A nanobody against an Actinomycetota thioester reductase domain protein

The starting design is a nanobody (VHH) that sets all three CDRs and part of its framework against the target, a thioester reductase (TE) domain-containing protein from Actinomycetota. Nothing here is measured: every structure and every effect on binding is a computed prediction. Numbering is sequential along each chain, with no antibody scheme applied.

Target: MIAEALAGKRVAVTGATGFLGTALVERLLRSVPDCELVLLVRPGRRASAADRARREIFRNDCFDRLRSEVGDRFDAEVERRVRVVAGDVAVDGLGLGDEDRPLFASADVVVHSGGRELRLARRHRSRGQSPRSGAGGRPAS

Starting design: QVQLQESGGGLVQPGGSLRLSCAASGSISSFLAIGWYRQPPGKQREWVATIISNGYTNYADSVKGRFAISRDNAKNTVYLQMNDLKPEDTAVYYCNAQRAFGASWGQGTQVTVSS

A model of the two together, with the target as the first chain:
């Protein structure tokens, strides 16, 4: 199932502040062992991407179940598995700053949760970054 | 909770080299991204380089080809090798470990490039 395919993977999610995206983030954290999430969040006028993620994703009521299951470890679990990067799907290169591009590019899977749909794209390793030997680089976007 | 300490700064002539170190109190293998930033005198802090957990790197255009970021997980240390230093590289250099909702920052180390 999708949970088995994503176990231990790094998953980039766009549209994470949307209805489906927020639910997906909660479900991945609750149901997919050790997956790591890179969340692309558009900054607001007065709020960083990180501030928006904290307020609009991780304070959403859909997280009540995960909070009850992990108790006071919730913040530690999020700290272990989640990274928020600033960007915008409407901008070339997703609006990623060069400081964040390596992390986003390292994702094994990208889930696009823009609008009313989810799209899944597997990352292909870039030339010269093949994992053949277990050394070398990771896939580029 | 994680503490970062930079070292290796100093005074160097143009064209010279320095190697900065960023020692972490916790395991750096648990951080997805670690980077270097710098703050030149009277200017805002600017990004220099990033290394992620799988070794992939990226650099600001102003330092490409002159600076190299690396890490040693066994020593819990990230390095910035700075070659062909120029006066405009004069700054306080900070290392930074990305967190879920922000970053942990070190205290900084001064690099001064002056003839």
């Amino acid at each position: 199932m999708i949970a088995e395919a994503l176990a231990g993977k790094r998953v980039a999610v766009t549209g994470a502040t949307g209805f489906l995206g927020t639910a997906l983030v909660e479900r991945l954290l609750r149901s997919v062992p050790d997956c790591e999430l890179v969340l692309l969040v558009r900054p607001g006028r007065r709020a960083s991407a990180a501030d928006r993620a904290r307020r609009e994703i991780f304070r959403n009521d859909c997280f009540d179940r995960l909070r009850s299951e992990v108790g006071d470890r919730f913040d530690a679990e999020v700290e272990r598995r989640v990274r928020v990067v600033a960007g915008d799907v409407a901008v070339d290169g997703l609006g990623l700053g060069d400081e964040d591009r390596p992390l986003f590019a390292s994702a094994d899977v990208v889930v696009h949760s823009g609008g009313r749909e989810l799209r899944l794209a597997r990352r292909h390793r870039s030339r010269g970054q093949s994992p053949r030997s277990g050394a070398g680089g990771r896939p580029a976007s | 909770q994680v503490q970062l300490q930079e070292s290796g700064g100093g005074l160097v002539q143009p064209g010279g080299s320095l190697r900065l170190s960023c020692a972490a109190s916790g395991s750096i293998s648990s951080f997805l991204a670690i980077g270097w930033y710098r703050q030149p005198p009277g200017k805002q802090r600017e990004w220099v380089a990033t290394i992620i957990s799988n070794g992939y790197t990226n650099y600001a255009d102003s330092v490409k080809g002159r600076f190299a970021i690396s890490r040693d997980n066994a020593k819990n240390t990230v390095y910035l090798q700075m070659n062909d230093l120029k006066p405009e590289d004069t700054a306080v250099y900070y290392c930074n470990a990305q967190r879920a909702f922000g970053a942990s920052w070190g205290q900084g180390t001064q690099v001064t490039v002056s003839s």

In CDR3, Phe101 sits among the target's Ala53, Arg54, Phe58, Val78 and Val84, Ala100 pairs its backbone with target Val84, and Arg99 forms a salt bridge with target Glu79. Leu32 of CDR1 rests on the target's Glu36, Arg83 and Leu103. CDR2 and framework Trp47 cover target residues from Asp98 to Leu103, while binder Ser53 hydrogen-bonds to target Arg10. Each trial modifies the parent, the best design so far.

Trial 1 combines N58Y, R99H and A100H, and predicted affinity falls sharply. The swaps alter CDR2 Asn58, which bonds to the backbone of target Asp98, and both CDR3 residues touching target Glu79. The variant cannot be placed reliably, and no single swap can be blamed. The parent stays.

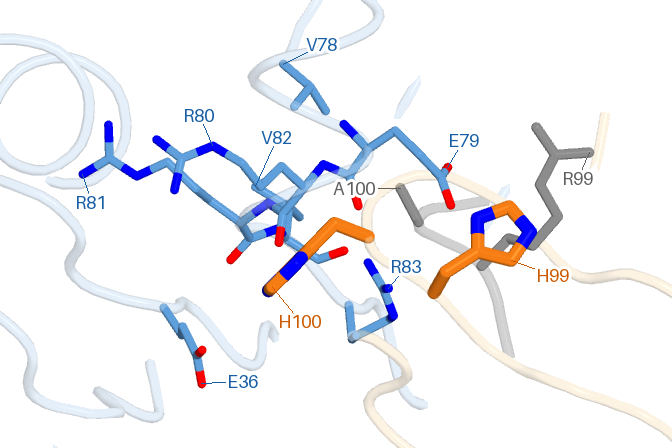
R99H and A100H laid onto the parent's pose near target Val78 to Arg83, with old side chains gray, new ones orange and target residues blue. The close-ups each come from a single predicted structure, whose polar contacts are dashed; the text follows the consensus of the predictions, so the two can differ.

As a result of F31A in trial 2, predicted affinity is neither gained nor lost. Either side chain at this CDR1 position only grazes target Arg83, so the ring seems dispensable. A new hydrogen bond from binder Gln98 to target Asp100 brings no evident benefit, and the parent stays.

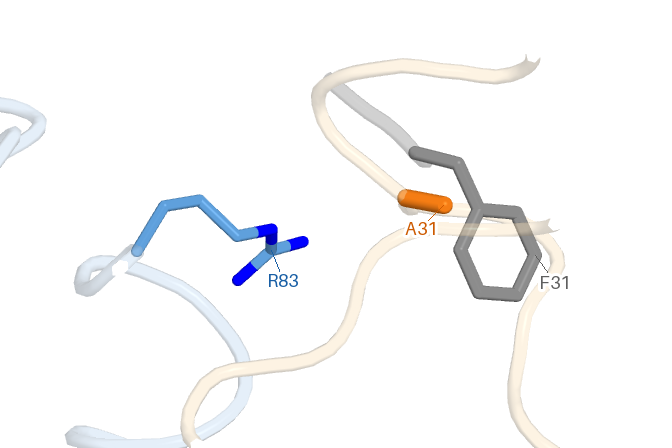
F31A beside target Arg83.

In trial 3, the F101V variant is probably a far weaker binder than the parent, and is dropped. It has no dependable pose. Valine is hydrophobic too, but is presumably too short to span the pocket from target Phe58 to Val84 as the ring does.

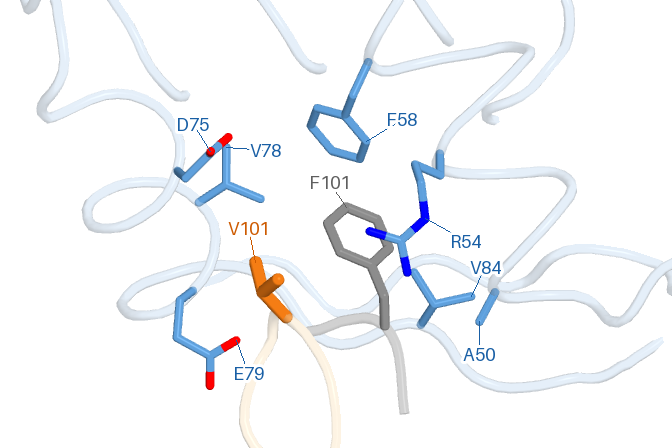
F101V laid onto the parent's pose, near target Arg54, Phe58, Val78 and Val84.

Trial 4 pairs N54Y with F101Y, and is predicted to perform far worse than the parent. Binder Asn54, in CDR2, only brushes target Ser106, whereas a hydroxyl at position 101 could be costly in a largely nonpolar pocket. With no settled pose either swap could be responsible, and both are dropped.

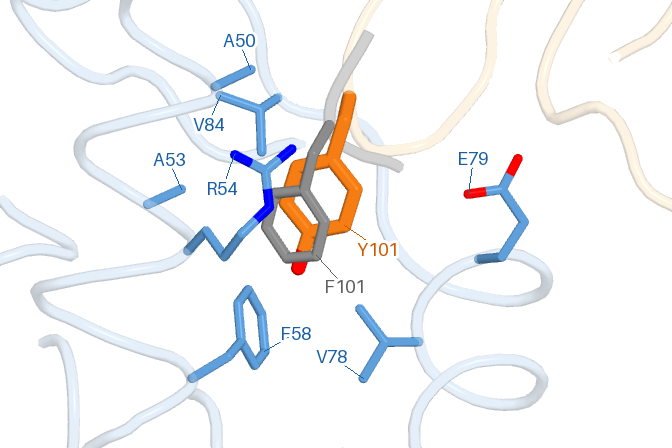
F101Y among target Ala50, Ala53, Arg54, Phe58, Val78 and Val84.

Following T50R, I52W and S53G in trial 5, the target is expected to be bound far worse. In the parent, these CDR2 residues respectively bond to the backbone of target Glu99, lie against Pro102 and Leu103, and bond to Arg10. Added bulk or lost hydroxyls might explain the result, but no credible pose emerges to tell. The parent stays.

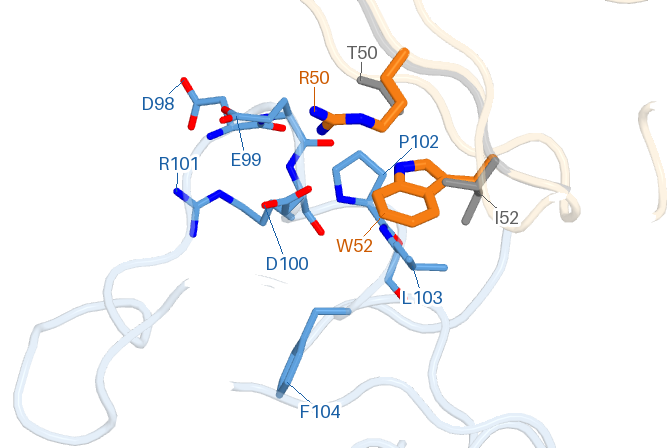
T50R and I52W laid onto the parent's pose, near target Asp98 to Phe104.

With L32F and N54S in trial 6, the complex is predicted to form far more readily. Binder Phe32 keeps the leucine's partners and adds the target's Val38, Arg80, Arg81 and Val82, suggesting that a broad ring fills this surface better. Binder Ser54 hydrogen-bonds to target Glu36 through both backbone and side chain. The pose shifts: binder Ser53 releases target Arg10, binder Tyr56 settles against it, and framework Tyr37 meets target Glu99. The swaps share the credit, and this becomes the parent.

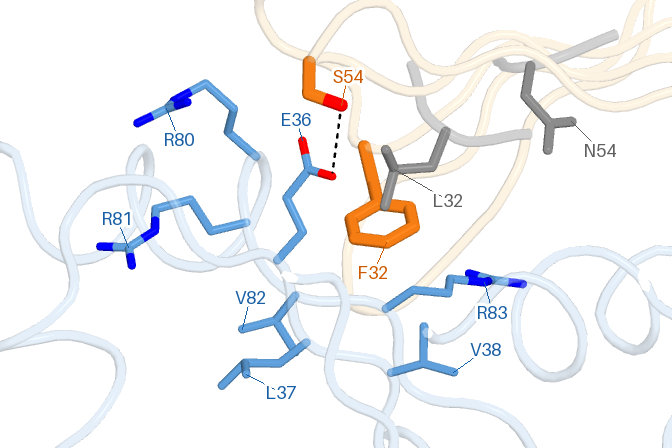
L32F and N54S by target Glu36 to Val38 and Arg80 to Arg83.

Trial 7 makes S53T and T57S in CDR2, and predicted affinity is maintained. Thr53 loses the hydrogen bond that the parent's serine now makes to target Glu36, apparently at little cost. Position 57 has no lasting contact either way. The parent stays.

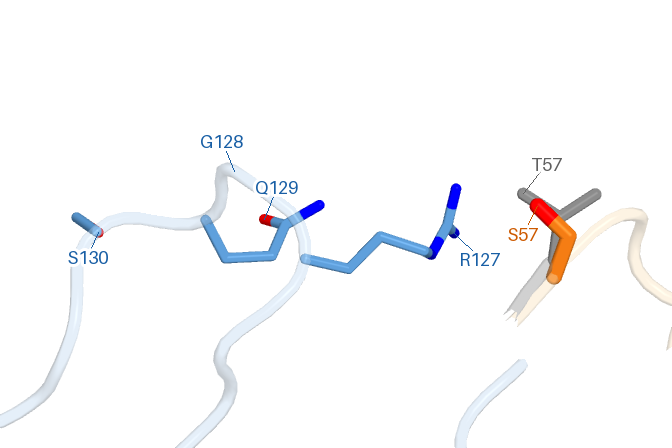
T57S with target Arg127 to Ser130.

As a result of R99G in trial 8, predicted affinity is gained. Glycine gives up the arginine's contact with target Glu79 but keeps its backbone bond to target Arg83. Binder Phe32 gains a backbone-to-backbone bond with Glu79 as binder Ala100 loses one, and framework Tyr37 bonds to target Glu99. Glycine's flexibility may help the loops settle. This becomes the parent.

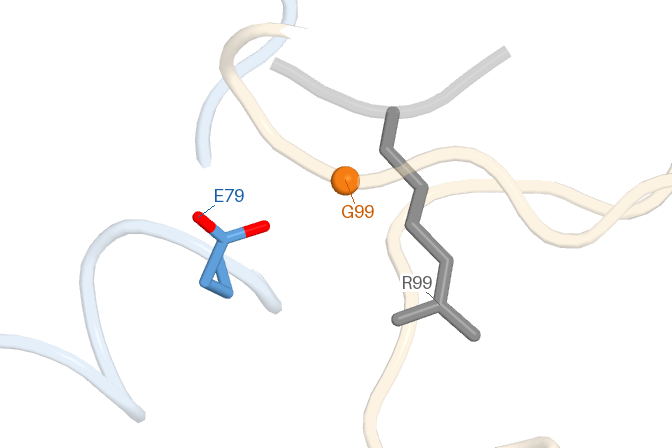
R99G beside target Glu79.

In trial 9, the variant with S54G and Y56M is probably as good a binder as the parent, which stays. Binder Gly54 holds target Glu36 by its backbone alone. Binder Met56 still lies on target Arg10 but lacks the tyrosine's hydrogen bonds to Pro102 and Ser106. These side-chain bonds therefore appear optional.

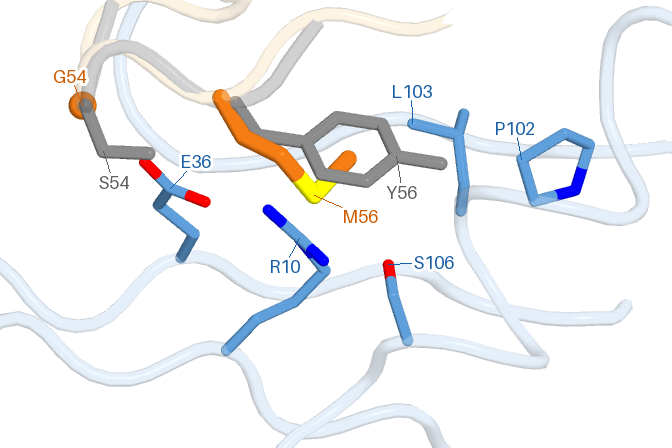
S54G and Y56M near target Arg10, Glu36, Pro102, Leu103 and Ser106.

Trial 10 brings Y56R and Q98H, and is predicted to perform worse than the parent. Binder Arg56 forms a salt bridge with target Asp108 but comes close to the like-charged Arg10, and CDR2 loses bonds to target Glu36. In CDR3, His98 rests on target Arg83 as glutamine does, though Gly99 loses its bond there. Repulsion is a plausible but unisolated cause. Both swaps are dropped.

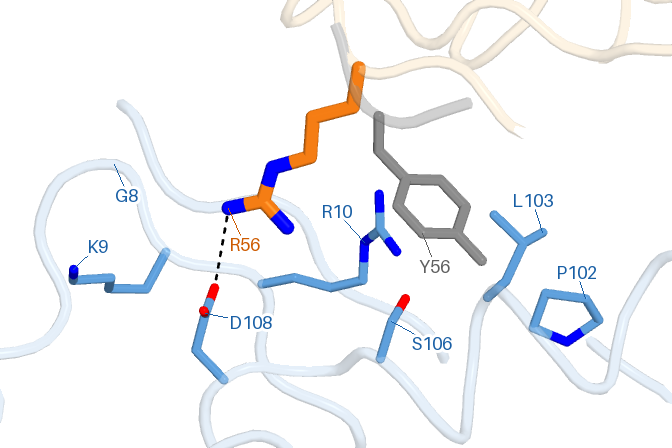
Y56R near target Lys9, Arg10, Ser106 and Asp108.

Following G99M and F101W in trial 11, the target is expected to be bound far worse, and the parent stays. No trustworthy pose is found. Tryptophan may overfill the pocket around target Phe58, or methionine may hinder the CDR3 backbone along target Arg83.

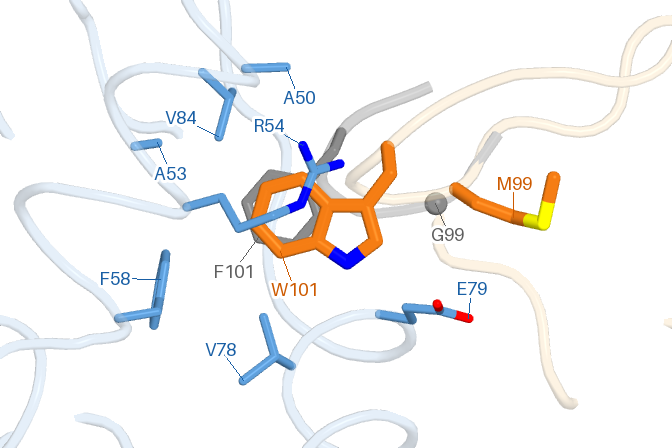
G99M and F101W near target Arg54, Phe58, Val78, Glu79 and Val84.

With Y56M, A100R and G102A in trial 12, the complex is predicted to form far less readily. Binder Arg100 gains a salt bridge to target Glu79 but loses backbone pairing with Val82. Binder Ala102 lacks the glycine's backbone bond to target Arg83, and binder Phe101 leaves target Val78. Since Y56M is tolerated in trial 9, the CDR3 swaps are the likelier cause. The parent stays.

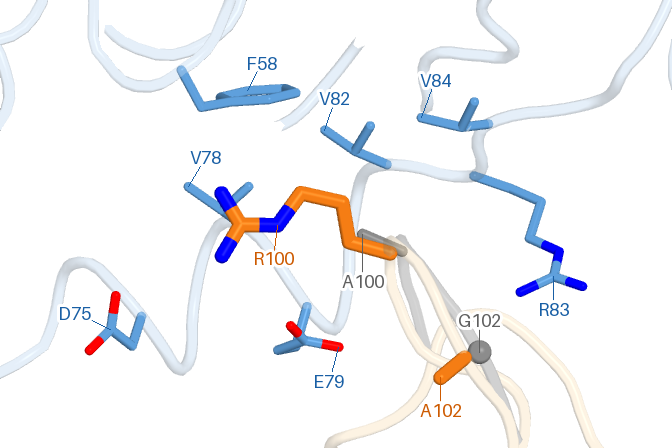
A100R and G102A near target Phe58, Glu79 and Val82 to Val84.

Trial 13 makes G99I, and predicted affinity falls sharply. The backbone bond to target Arg83 survives, but the pose shifts, and binder Phe32 loses its bond to target Glu79 and its contact with Arg80. Earlier parents accommodate arginine here, so isoleucine's branching near the backbone may matter more than its size. The parent stays.

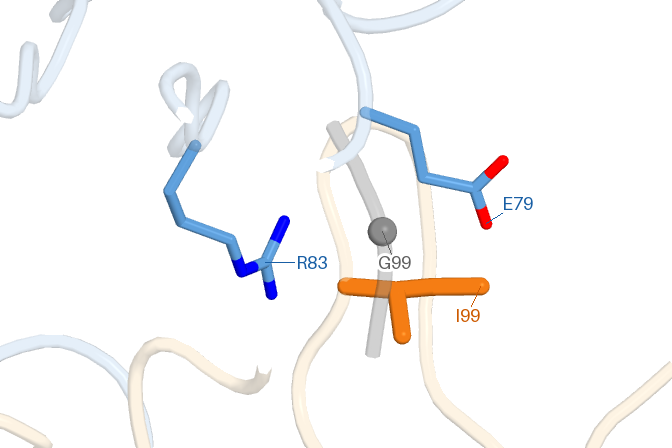
G99I beside target Glu79 and Arg83.

As a result of S29N in trial 14, predicted affinity is neither gained nor lost. Both residues merely skim target Arg80 from CDR1, and the parent stays.

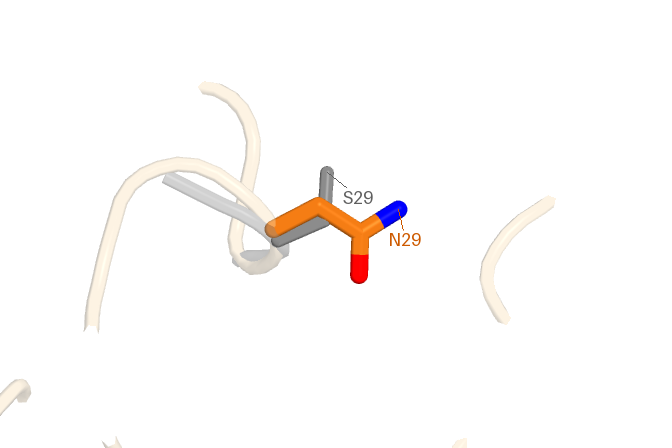
S29N, with no target residue close enough to be drawn.

In trial 15, the variant with I52F, Q98H and A103S is probably a stronger binder than the parent. Binder Phe52 extends the isoleucine's contact with target Leu103 to Arg10, Glu36 and Ser106. Binder His98 now lies against target Arg83, Glu99 and Leu103. Both it and binder Ser103, replacing an alanine with no stable contact, hydrogen-bond to target Glu99, whose carboxylate suits such donors. No swap is isolated, and all three are carried forward.

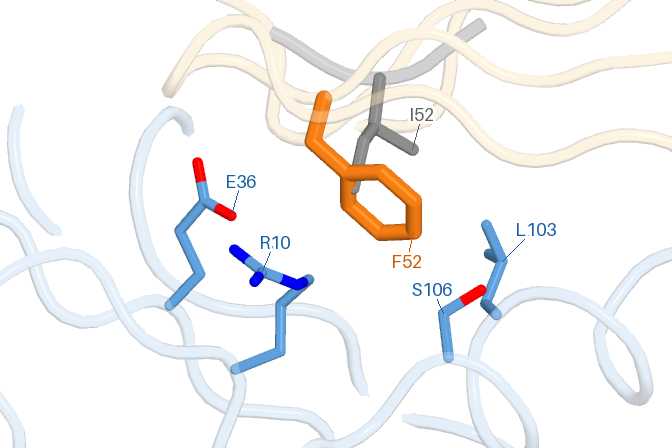
I52F among target Arg10, Glu36, Leu103 and Ser106.

This is the best design overall. It carries L32F, I52F, N54S, Q98H, R99G and A103S, and is predicted to bind far better than the start, with a confidently modelled interface.

Final design: QVQLQESGGGLVQPGGSLRLSCAASGSISSFFAIGWYRQPPGKQREWVATIFSSGYTNYADSVKGRFAISRDNAKNTVYLQMNDLKPEDTAVYYCNAHGAFGSSWGQGTQVTVSS

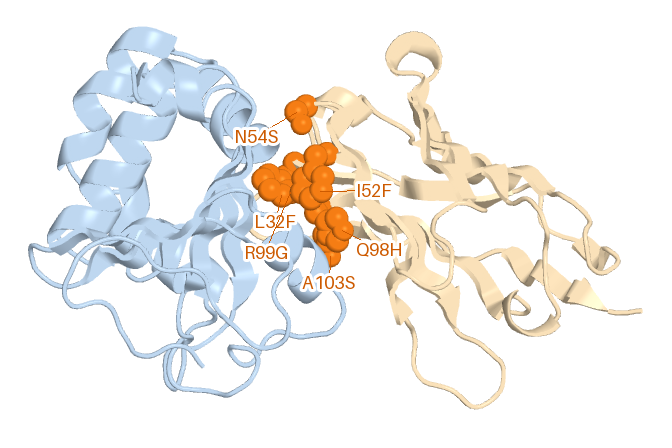
The final complex, with the target pale blue, the binder pale orange and side chains that differ from the start as orange spheres.

The predictions favor a binder with phenylalanine at 101, in the pocket around target Phe58, and a compact Gly99, Ala100 and Gly102 bonding through their backbone to target Glu79, Arg83 and Val84. Alongside other swaps, they also favor phenylalanines at binder positions 32 and 52, a small residue at 54 facing target Glu36, and hydrogen-bond donors at 98 and 103 facing target Glu99. Binder positions 29, 31 and 57 appear tolerant. The predictions disfavor valine at 101 and isoleucine at 99 and, less certainly, larger rings at 101, bulk at 100 or 102, and positive charge at 56 beside target Arg10.